Designing an antibody Fv against an IS150 helix-turn-helix domain

A helical surface that mixes oily side chains with charged ones poses a chemical problem: a binder must shield the first kind from water without leaving the second buried and unpaired. The target here, the insertion element IS150 protein InsJ-like helix-turn-helix domain-containing protein from Bacillota, presents such a surface. None of these antibodies has been made or assayed, so every structure and binding effect is a prediction.

Target sequence: MIDMIQKQNILLSYYREGKSQREIEAMTGIARKTISKYIREYEQWRQEVEMSEKHSDIGELIQAIVEAPTYRWT

Starting Fv: VH: EVQLVESGGGLVQPGGSLRLSCAASGFTSSTLGMHWVRQAPGQGLEWVAYIDSPFGIISYADSVKGRFTISADTSKNTAYLQMNSLRAEDTAVYYCARDLVYTYGGRLYVALRYWGQGTLVTVSS VL: DIQMTQSPSSLSASVGDRVTITCRASQSIDNGLAWYQQKPGKAPKLLIYSGSRLQSGVPSRFSGSRSGTDFTLTISSLQPEDFATYYCQQGIFRRLLLTFGQGTKVEIK

A model of the two together, with the target as the first chain:
């Protein structure tokens, strides 16, 4: 829950405000590796959405993004 | 079956307000990657707004910033466009659309794969 | 801001003709370009994305290509149902801002 709020703020800074990952690190104190991870997970999920139309609900999609990095999707 | 249905269009006076709805069905994530696009009579397409409700990502065209608000209710599979301080130049058919996000060369891009039928907004005295 | 300029603004052609429509981006958009067909009174329909990828259910007579910032939609043999207005659209995801070209109206003689 707190982790999702943090991810959301990073994504907004990156996409809506156009901040670089370095700028986000400087503003938030969050490690750039963590920022890059959240951006990559979101982008990967967005690419997979049309293939994931077989998922039963949005909660399963969000949980998959939060819990597993890219290799444990099965 | 994938379906997008807009509603809430109508006639309104300048300075007035309207709220448009876009009910989505047949999607696993029905409020993800939703856009509004408008088309004034006899004119081309103009992108208006975008929402990715689960992640709280929102973007607006400059022409509507500060006047329009996009939102979503995931429990109703519905996106909304609240239009305030309406002007004659806002007269258009408003479409909602669901995006397709794809990759090329390691970067992401957007097309609009599914479209509703549109709802007409007329701003006139 | 990225501007999308289509040409021509309109054209007339006969059934069976090869039709080309071009769209130029004011700066690089890589392959982040889509093409749409819109018939009068209907919503736009996605034809092509990523410059050249054909959307499901779109006839193979439609194709797209890119040279730098210039993109081309080609209809290899125009059919009566291809009378429509065509739009290009750039969509760099990082910018969260989509831009359409002004449209090209294709009329059948």
């Amino acid at each position: 829950m707190i982790d999702m709020i943090q991810k959301q703020n990073i994504l907004l800074s990156y996409y809506r405000e156009g901040k670089s990952q370095r700028e986000i690190e400087a503003m938030t104190g969050i490690a750039r590796k963590t920022i890059s991870k959240y951006i990559r997970e979101y982008e990967q999920w967005r690419q997979e959405v049309e293939m994931s139309e077989k998922h039963s609900d949005i909660g399963e999609l969000i949980q998959a993004i939060v819990e597993a990095p890219t290799y444990r999707w099965t | 079956e994938v379906q997008l249905v807009e509603s809430g269009g109508g006639l309104v006076q300048p300075g007035g307000s309207l709220r448009l709805s876009c009910a989505a069905s047949g999607f696993t994530s029905s409020t993800l990657g939703m856009h509004w696009v408008r088309q004034a009579p006899g004119q081309g397409l103009e992108w208006v707004a975008y929402i990715d409700s689960p992640f709280g990502i929102i973007s607006y065209a400059d022409s509507v910033k500060g006047r329009f608000t996009i939102s979503a209710d995931t429990s109703k599979n519905t996106a909304y466009l609240q239009m305030n301080s309406l002007r004659a130049e806002d007269t258009a058919v408003y479409y909602c659309a669901r995006d397709l996000v794809y990759t090329y060369g390691g970067r992401l891009y957007v097309a609009l794969r599914y479209w509703g039928q549109g709802t007409l907004v007329t701003v006139s005295s | 801001d990225i501007q999308m300029t289509q040409s021509p603004s309109s054209l007339s052609a006969s059934v069976g003709d090869r039709v080309t429509i071009t769209c130029r981006a004011s700066q690089s958009i890589d392959n982040g370009l889509a093409w749409y067909q819109q018939k009068p009174g209907k919503a736009p329909k996605l034809l092509i994305y990523s410059g050249s990828r054909l959307q499901s259910g779109v006839p193979s007579r439609f194709s797209g290509s890119r040279s730098g910032t210039d993109f081309t939609l080609t209809i290899s043999s125009l059919q009566p149902e291809d009378f429509a207005t065509y739009y290009c659209q750039q969509g760099i995801f990082r910018r969260l801002l989509l831009t359409f070209g002004q449209g090209t109206k294709v009329e059948i003689k």

Antibody residues are marked HC (heavy chain) or LC (light chain), and unmarked residues belong to the target. Numbering runs sequentially along each chain and follows no antibody scheme. Each design is made from, and compared with, the best so far, called the working design.

The first design is HC D52->E + HC I57->L, both in CDR-H2. The starting Fv has no reliable placement on the target, so the old contacts are unknown. Predicted binding is stronger, and this becomes the working design. HC E52 forms a salt bridge with R46 and both hydrogen-bonds to and rests against Y42, while HC L57 meets L12. Glutamate's longer reach may help, though the two mutations cannot be credited separately.

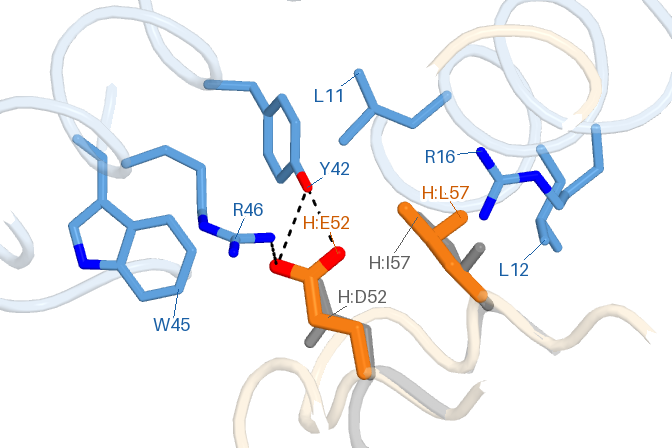
HC D52->E + HC I57->L near L12, Y42 and R46, with the old binder laid onto the new pose, old side chains gray, new ones orange and target residues blue. Only one of the repeated predictions is pictured each time, with dashes for its possible hydrogen bonds; only those that persist from model to model count as bonds in the text.

Next comes HC D99->Y + HC T103->Q + LC L96->Q. In CDR-H3, HC D99 pairs with the charge of R46 and HC T103 hydrogen-bonds to Q47; in CDR-L3, LC L96 grazes Y15 and R16. The set is predicted to be very harmful and is dropped. No dependable pose remains, and losing the acid beside R46 is one plausible cause.

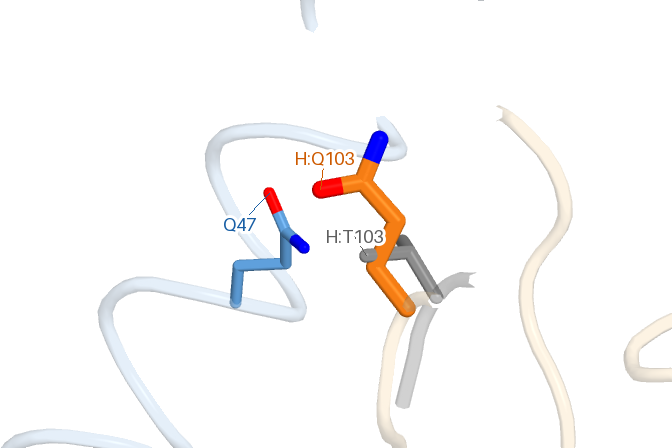
HC T103->Q beside Q47, with the variant laid onto the earlier pose.

LC Y49->Q alters a framework residue that hydrogen-bonds to K54. It is computed to be unfavorable, so tyrosine stays. The placement becomes uncertain, perhaps because glutamine cannot reproduce the ring's reach and rigidity.

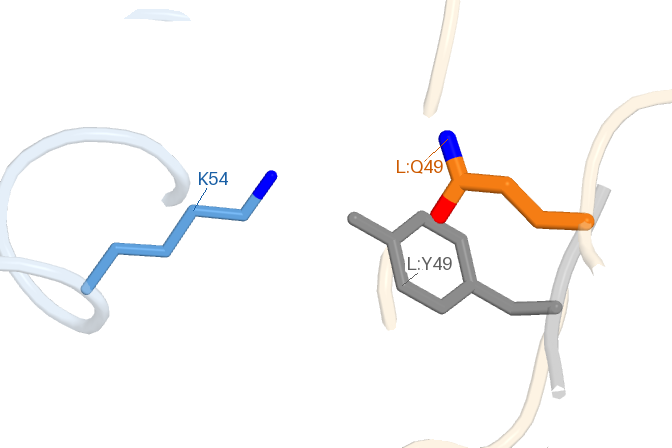
LC Y49->Q beside K54.

In HC P54->A + HC F55->L + HC L57->E, all in CDR-H2, the old proline's backbone bonds to Q8, the phenylalanine lies against L11, Y42 and W45, and the leucine touches L12. Predicted binding is much weaker, and the mutations are discarded. The Fv has no clear pose; placing a charge against oily L12 is a likely contributor.

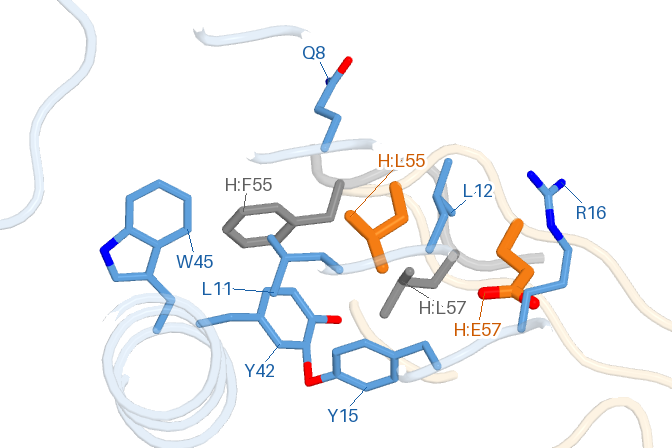
HC F55->L + HC L57->E among L11, L12, Y42 and W45.

HC G26->N + HC F55->V + HC L57->I revisits those two hydrophobic contacts and changes a CDR-H1 glycine that has no lasting partner. The combination is predicted to be harmless but no gain, and the working design stands. The pose shifts: HC V55 touches L11, L12 and Y42, HC I57 meets Y15, and HC N26 stays free. This patch seems to accept more than one nonpolar arrangement.

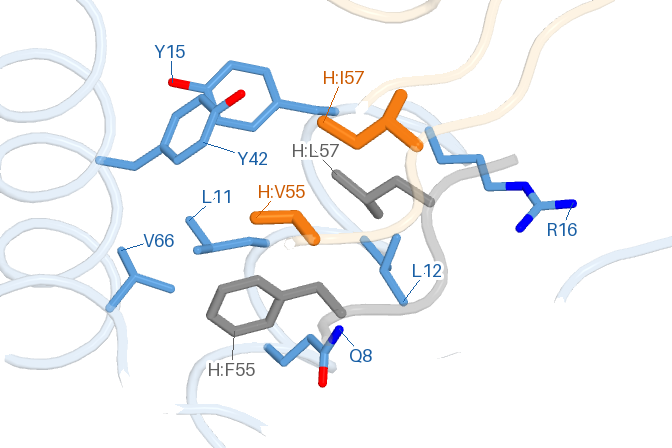
HC F55->V + HC L57->I among L11, L12, Y15 and Y42.

LC F93->W + LC R95->P changes CDR-L3, where LC F93 lies against Y15 and Y42, and LC R95 touches G18 and shares a backbone hydrogen bond with Y15. Predicted binding is about the same, and neither mutation is kept. Tryptophan preserves the aromatic contacts, while proline, which lacks an amide hydrogen, loses the bond. New CDR-H2 packing on W45 and L11 may compensate.

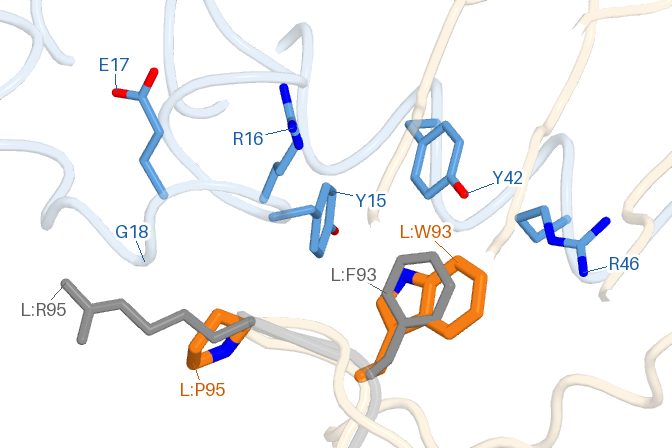
LC F93->W + LC R95->P near Y15, R16, G18 and Y42.

HC G26->A + HC V101->T replaces the unengaged glycine and a CDR-H3 valine that leans on R46. The pair is predicted to diminish binding and is set aside. Threonine still leans on R46 and alanine finds no partner, so the contacts do not explain the loss.

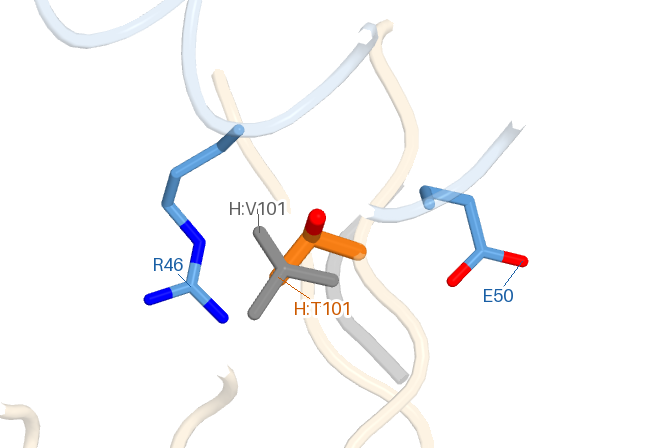
HC V101->T near R46 and E50.

HC G26->L + HC L32->Y + HC E52->V changes that glycine again, a CDR-H1 leucine touching W45 and V49, and the glutamate that engages Y42 and R46. This is predicted to destabilize the complex greatly, and the working design stays. No trustworthy pose emerges. Valine cannot make the glutamate's polar bonds, and tyrosine may crowd the helix.

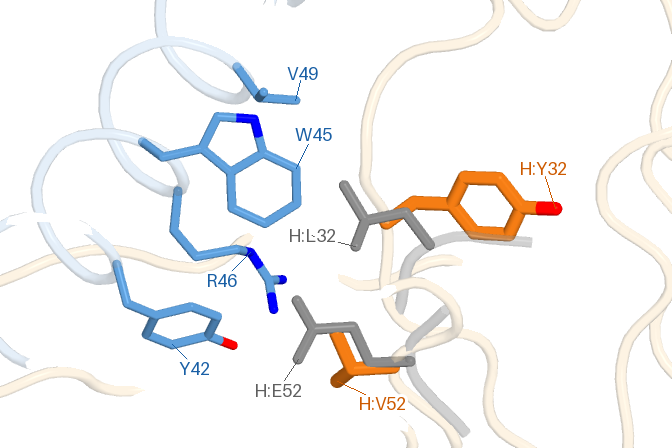
HC L32->Y + HC E52->V near Y42, W45, R46 and V49, with the variant laid onto the earlier pose.

HC P54->A + HC L108->W replaces the proline bonded to Q8 and a CDR-H3 leucine lying against Y15 and E43. Predicted binding is weaker, so both are dropped. With the pose unresolved, one can only suspect that tryptophan is too bulky here or that alanine loosens its loop.

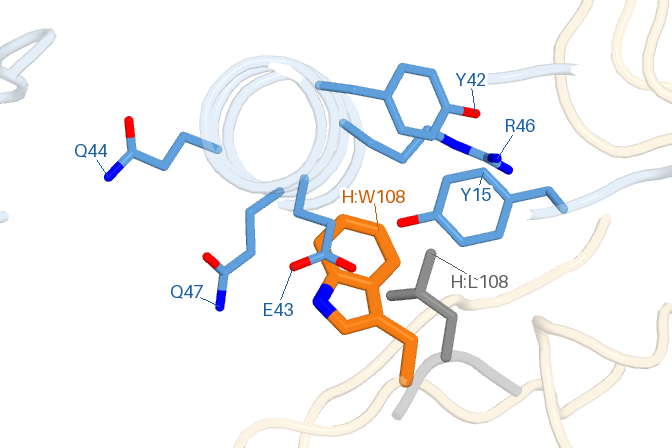
HC L108->W near Y15, Y42 and E43.

HC F55->W enlarges the ring that sits against L11, Y42 and W45. The mutation is predicted to boost binding and joins the working design. Tryptophan keeps those partners and extends to M4, K7 and Q8. Its broad face probably buries more surface across both helices, outweighing losses elsewhere, such as the salt bridge from HC R113 to E50.

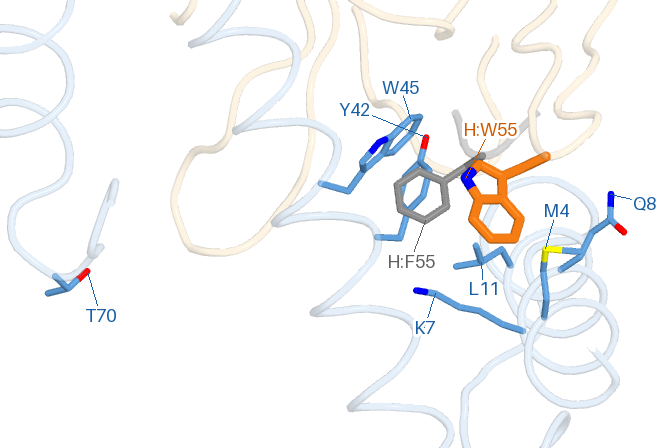
HC F55->W among M4, K7, Q8, L11, Y42 and W45.

HC T31->N + HC G33->F changes two CDR-H1 residues with no persistent target contact. The pair is computed to be favorable and is carried forward. HC F33 settles against W45, R46 and V49, HC N31 only brushes W45, and HC Y50 gains a hydrogen bond to R46. Filling empty space with a ring is a likely explanation, although neither mutation is tried alone.

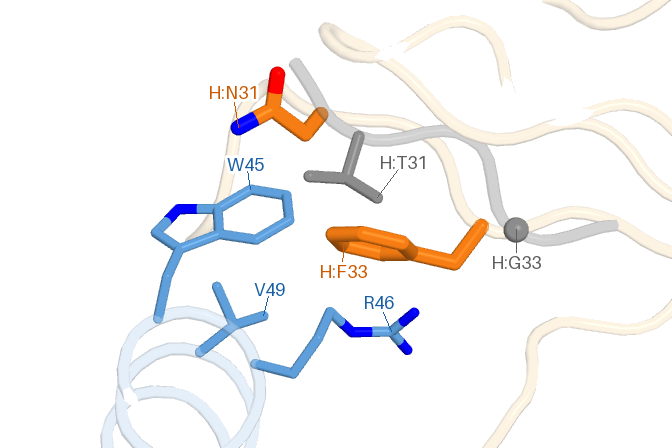
HC T31->N + HC G33->F near W45, R46 and V49.

HC W55->E + HC G56->W + LC F93->L replaces the tryptophan spanning both helices, a glycine skimming Q8 and L12, and the ring against Y15 and Y42. Together they are predicted to be harmful, and none is kept. HC E55 and HC W56 merely graze Q8, and LC L93 holds Y15 but loses Y42. A tryptophan one position along apparently cannot restore the lost packing.

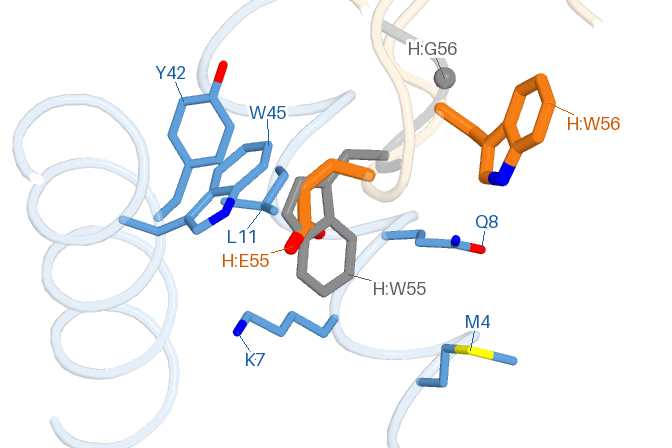
HC W55->E + HC G56->W near M4, Q8, L11 and Y42.

LC R95->Y replaces an arginine that now bonds to the backbones of Y15 and E17 and touches G18. It is predicted to destabilize the complex, so arginine stays. Tyrosine makes no lasting contact, and HC E52 loses its bonds to Y42 and R46. The rigid ring may fit poorly here and unsettle the wider interface.

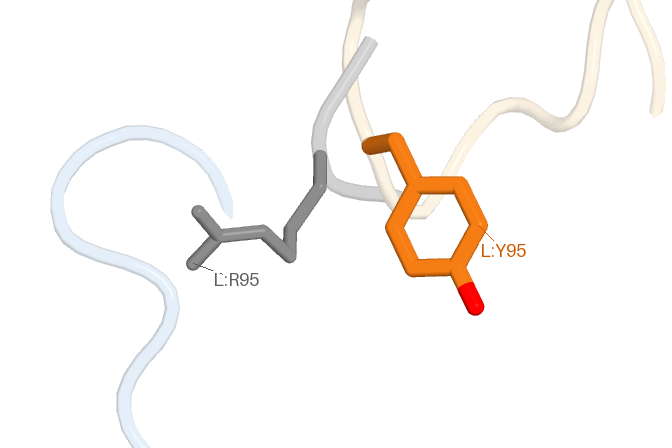
LC R95->Y, with the old binder laid onto the new pose and no target residue drawn.

HC Y102->F removes the hydroxyl from a CDR-H3 residue in glancing contact with Q47. Predicted binding is essentially unchanged, and the working design keeps tyrosine. Phenylalanine has no steady partner, suggesting that the hydroxyl contributes little.

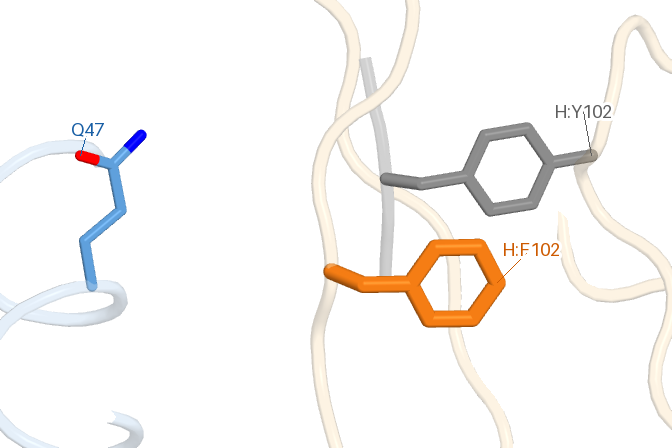
HC Y102->F near Q47.

In HC P54->A + HC G56->L + LC R95->G, the old proline rests on W45, the glycine skims Q8 and L12, and the arginine engages Y15, E17 and G18. The set is predicted to be helpful and becomes the working design. Both HC positions keep their contacts, and LC G95 retains only the backbone bond to Y15. HC F27, HC T28 and HC S29 now engage E53, while HC E52 gives up its salt bridge to R46. The gain may come from the loops settling differently. HC P54->A also appears in two rejected designs, a reminder that a group's outcome need not apply to each member.

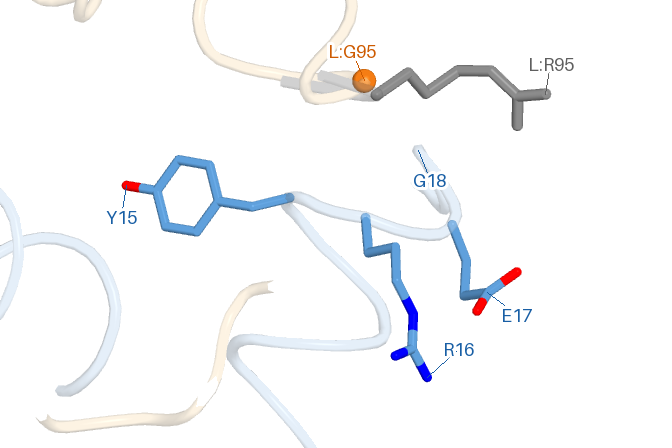
LC R95->G near Y15, R16, E17 and G18.

HC L57->N puts an amide in place of a leucine now nestled among L11, L12, Y15 and Y42. The change is computed to be unfavorable, and leucine stays. Asparagine touches only L12, probably because a polar group of similar size suits this oily patch poorly.

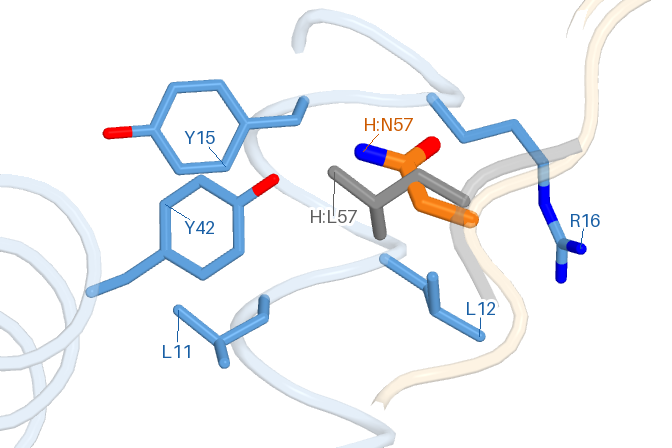
HC L57->N among L11, L12, Y15 and Y42.

The best design overall carries HC T31->N + HC G33->F + HC D52->E + HC P54->A + HC F55->W + HC G56->L + HC I57->L + LC R95->G. Its predicted binding is far stronger than that of the starting Fv, and its interface is modelled with confidence.

Final Fv: VH: EVQLVESGGGLVQPGGSLRLSCAASGFTSSNLFMHWVRQAPGQGLEWVAYIESAWLLISYADSVKGRFTISADTSKNTAYLQMNSLRAEDTAVYYCARDLVYTYGGRLYVALRYWGQGTLVTVSS VL: DIQMTQSPSSLSASVGDRVTITCRASQSIDNGLAWYQQKPGKAPKLLIYSGSRLQSGVPSRFSGSRSGTDFTLTISSLQPEDFATYYCQQGIFRGLLLTFGQGTKVEIK

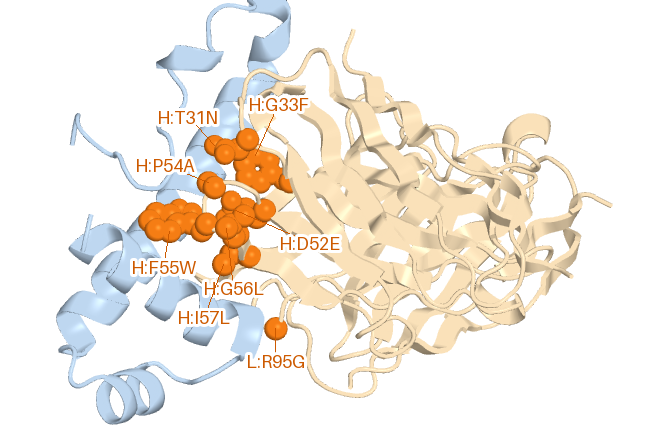
The whole final complex, with the target pale blue, the binder pale orange and side chains that differ from the start as orange spheres.

The predictions favor broad nonpolar cover of L11, L12, Y15, Y42 and W45. Single mutations give the clearest support to tryptophan at HC 55 and to an aliphatic residue such as leucine at HC 57. Phenylalanine at HC 33, leucine at HC 108 and an aromatic ring at LC 93 extend that cover, though their evidence comes from grouped mutations.

Around this core, the favored design supplies polar partners: HC D99 and HC Y50 for R46, HC E52 for Y42, and HC R98 and the CDR-H1 backbone for E53. LC R94 bonds to the target backbone at Y14, G18 and K19, while LC 95 needs no side chain to bond with Y15. The predictions argue against acidic or polar residues at HC 55 and HC 57, tyrosine at LC 95 and glutamine at LC 49, and they suggest caution in removing the acids at HC 52 and HC 99.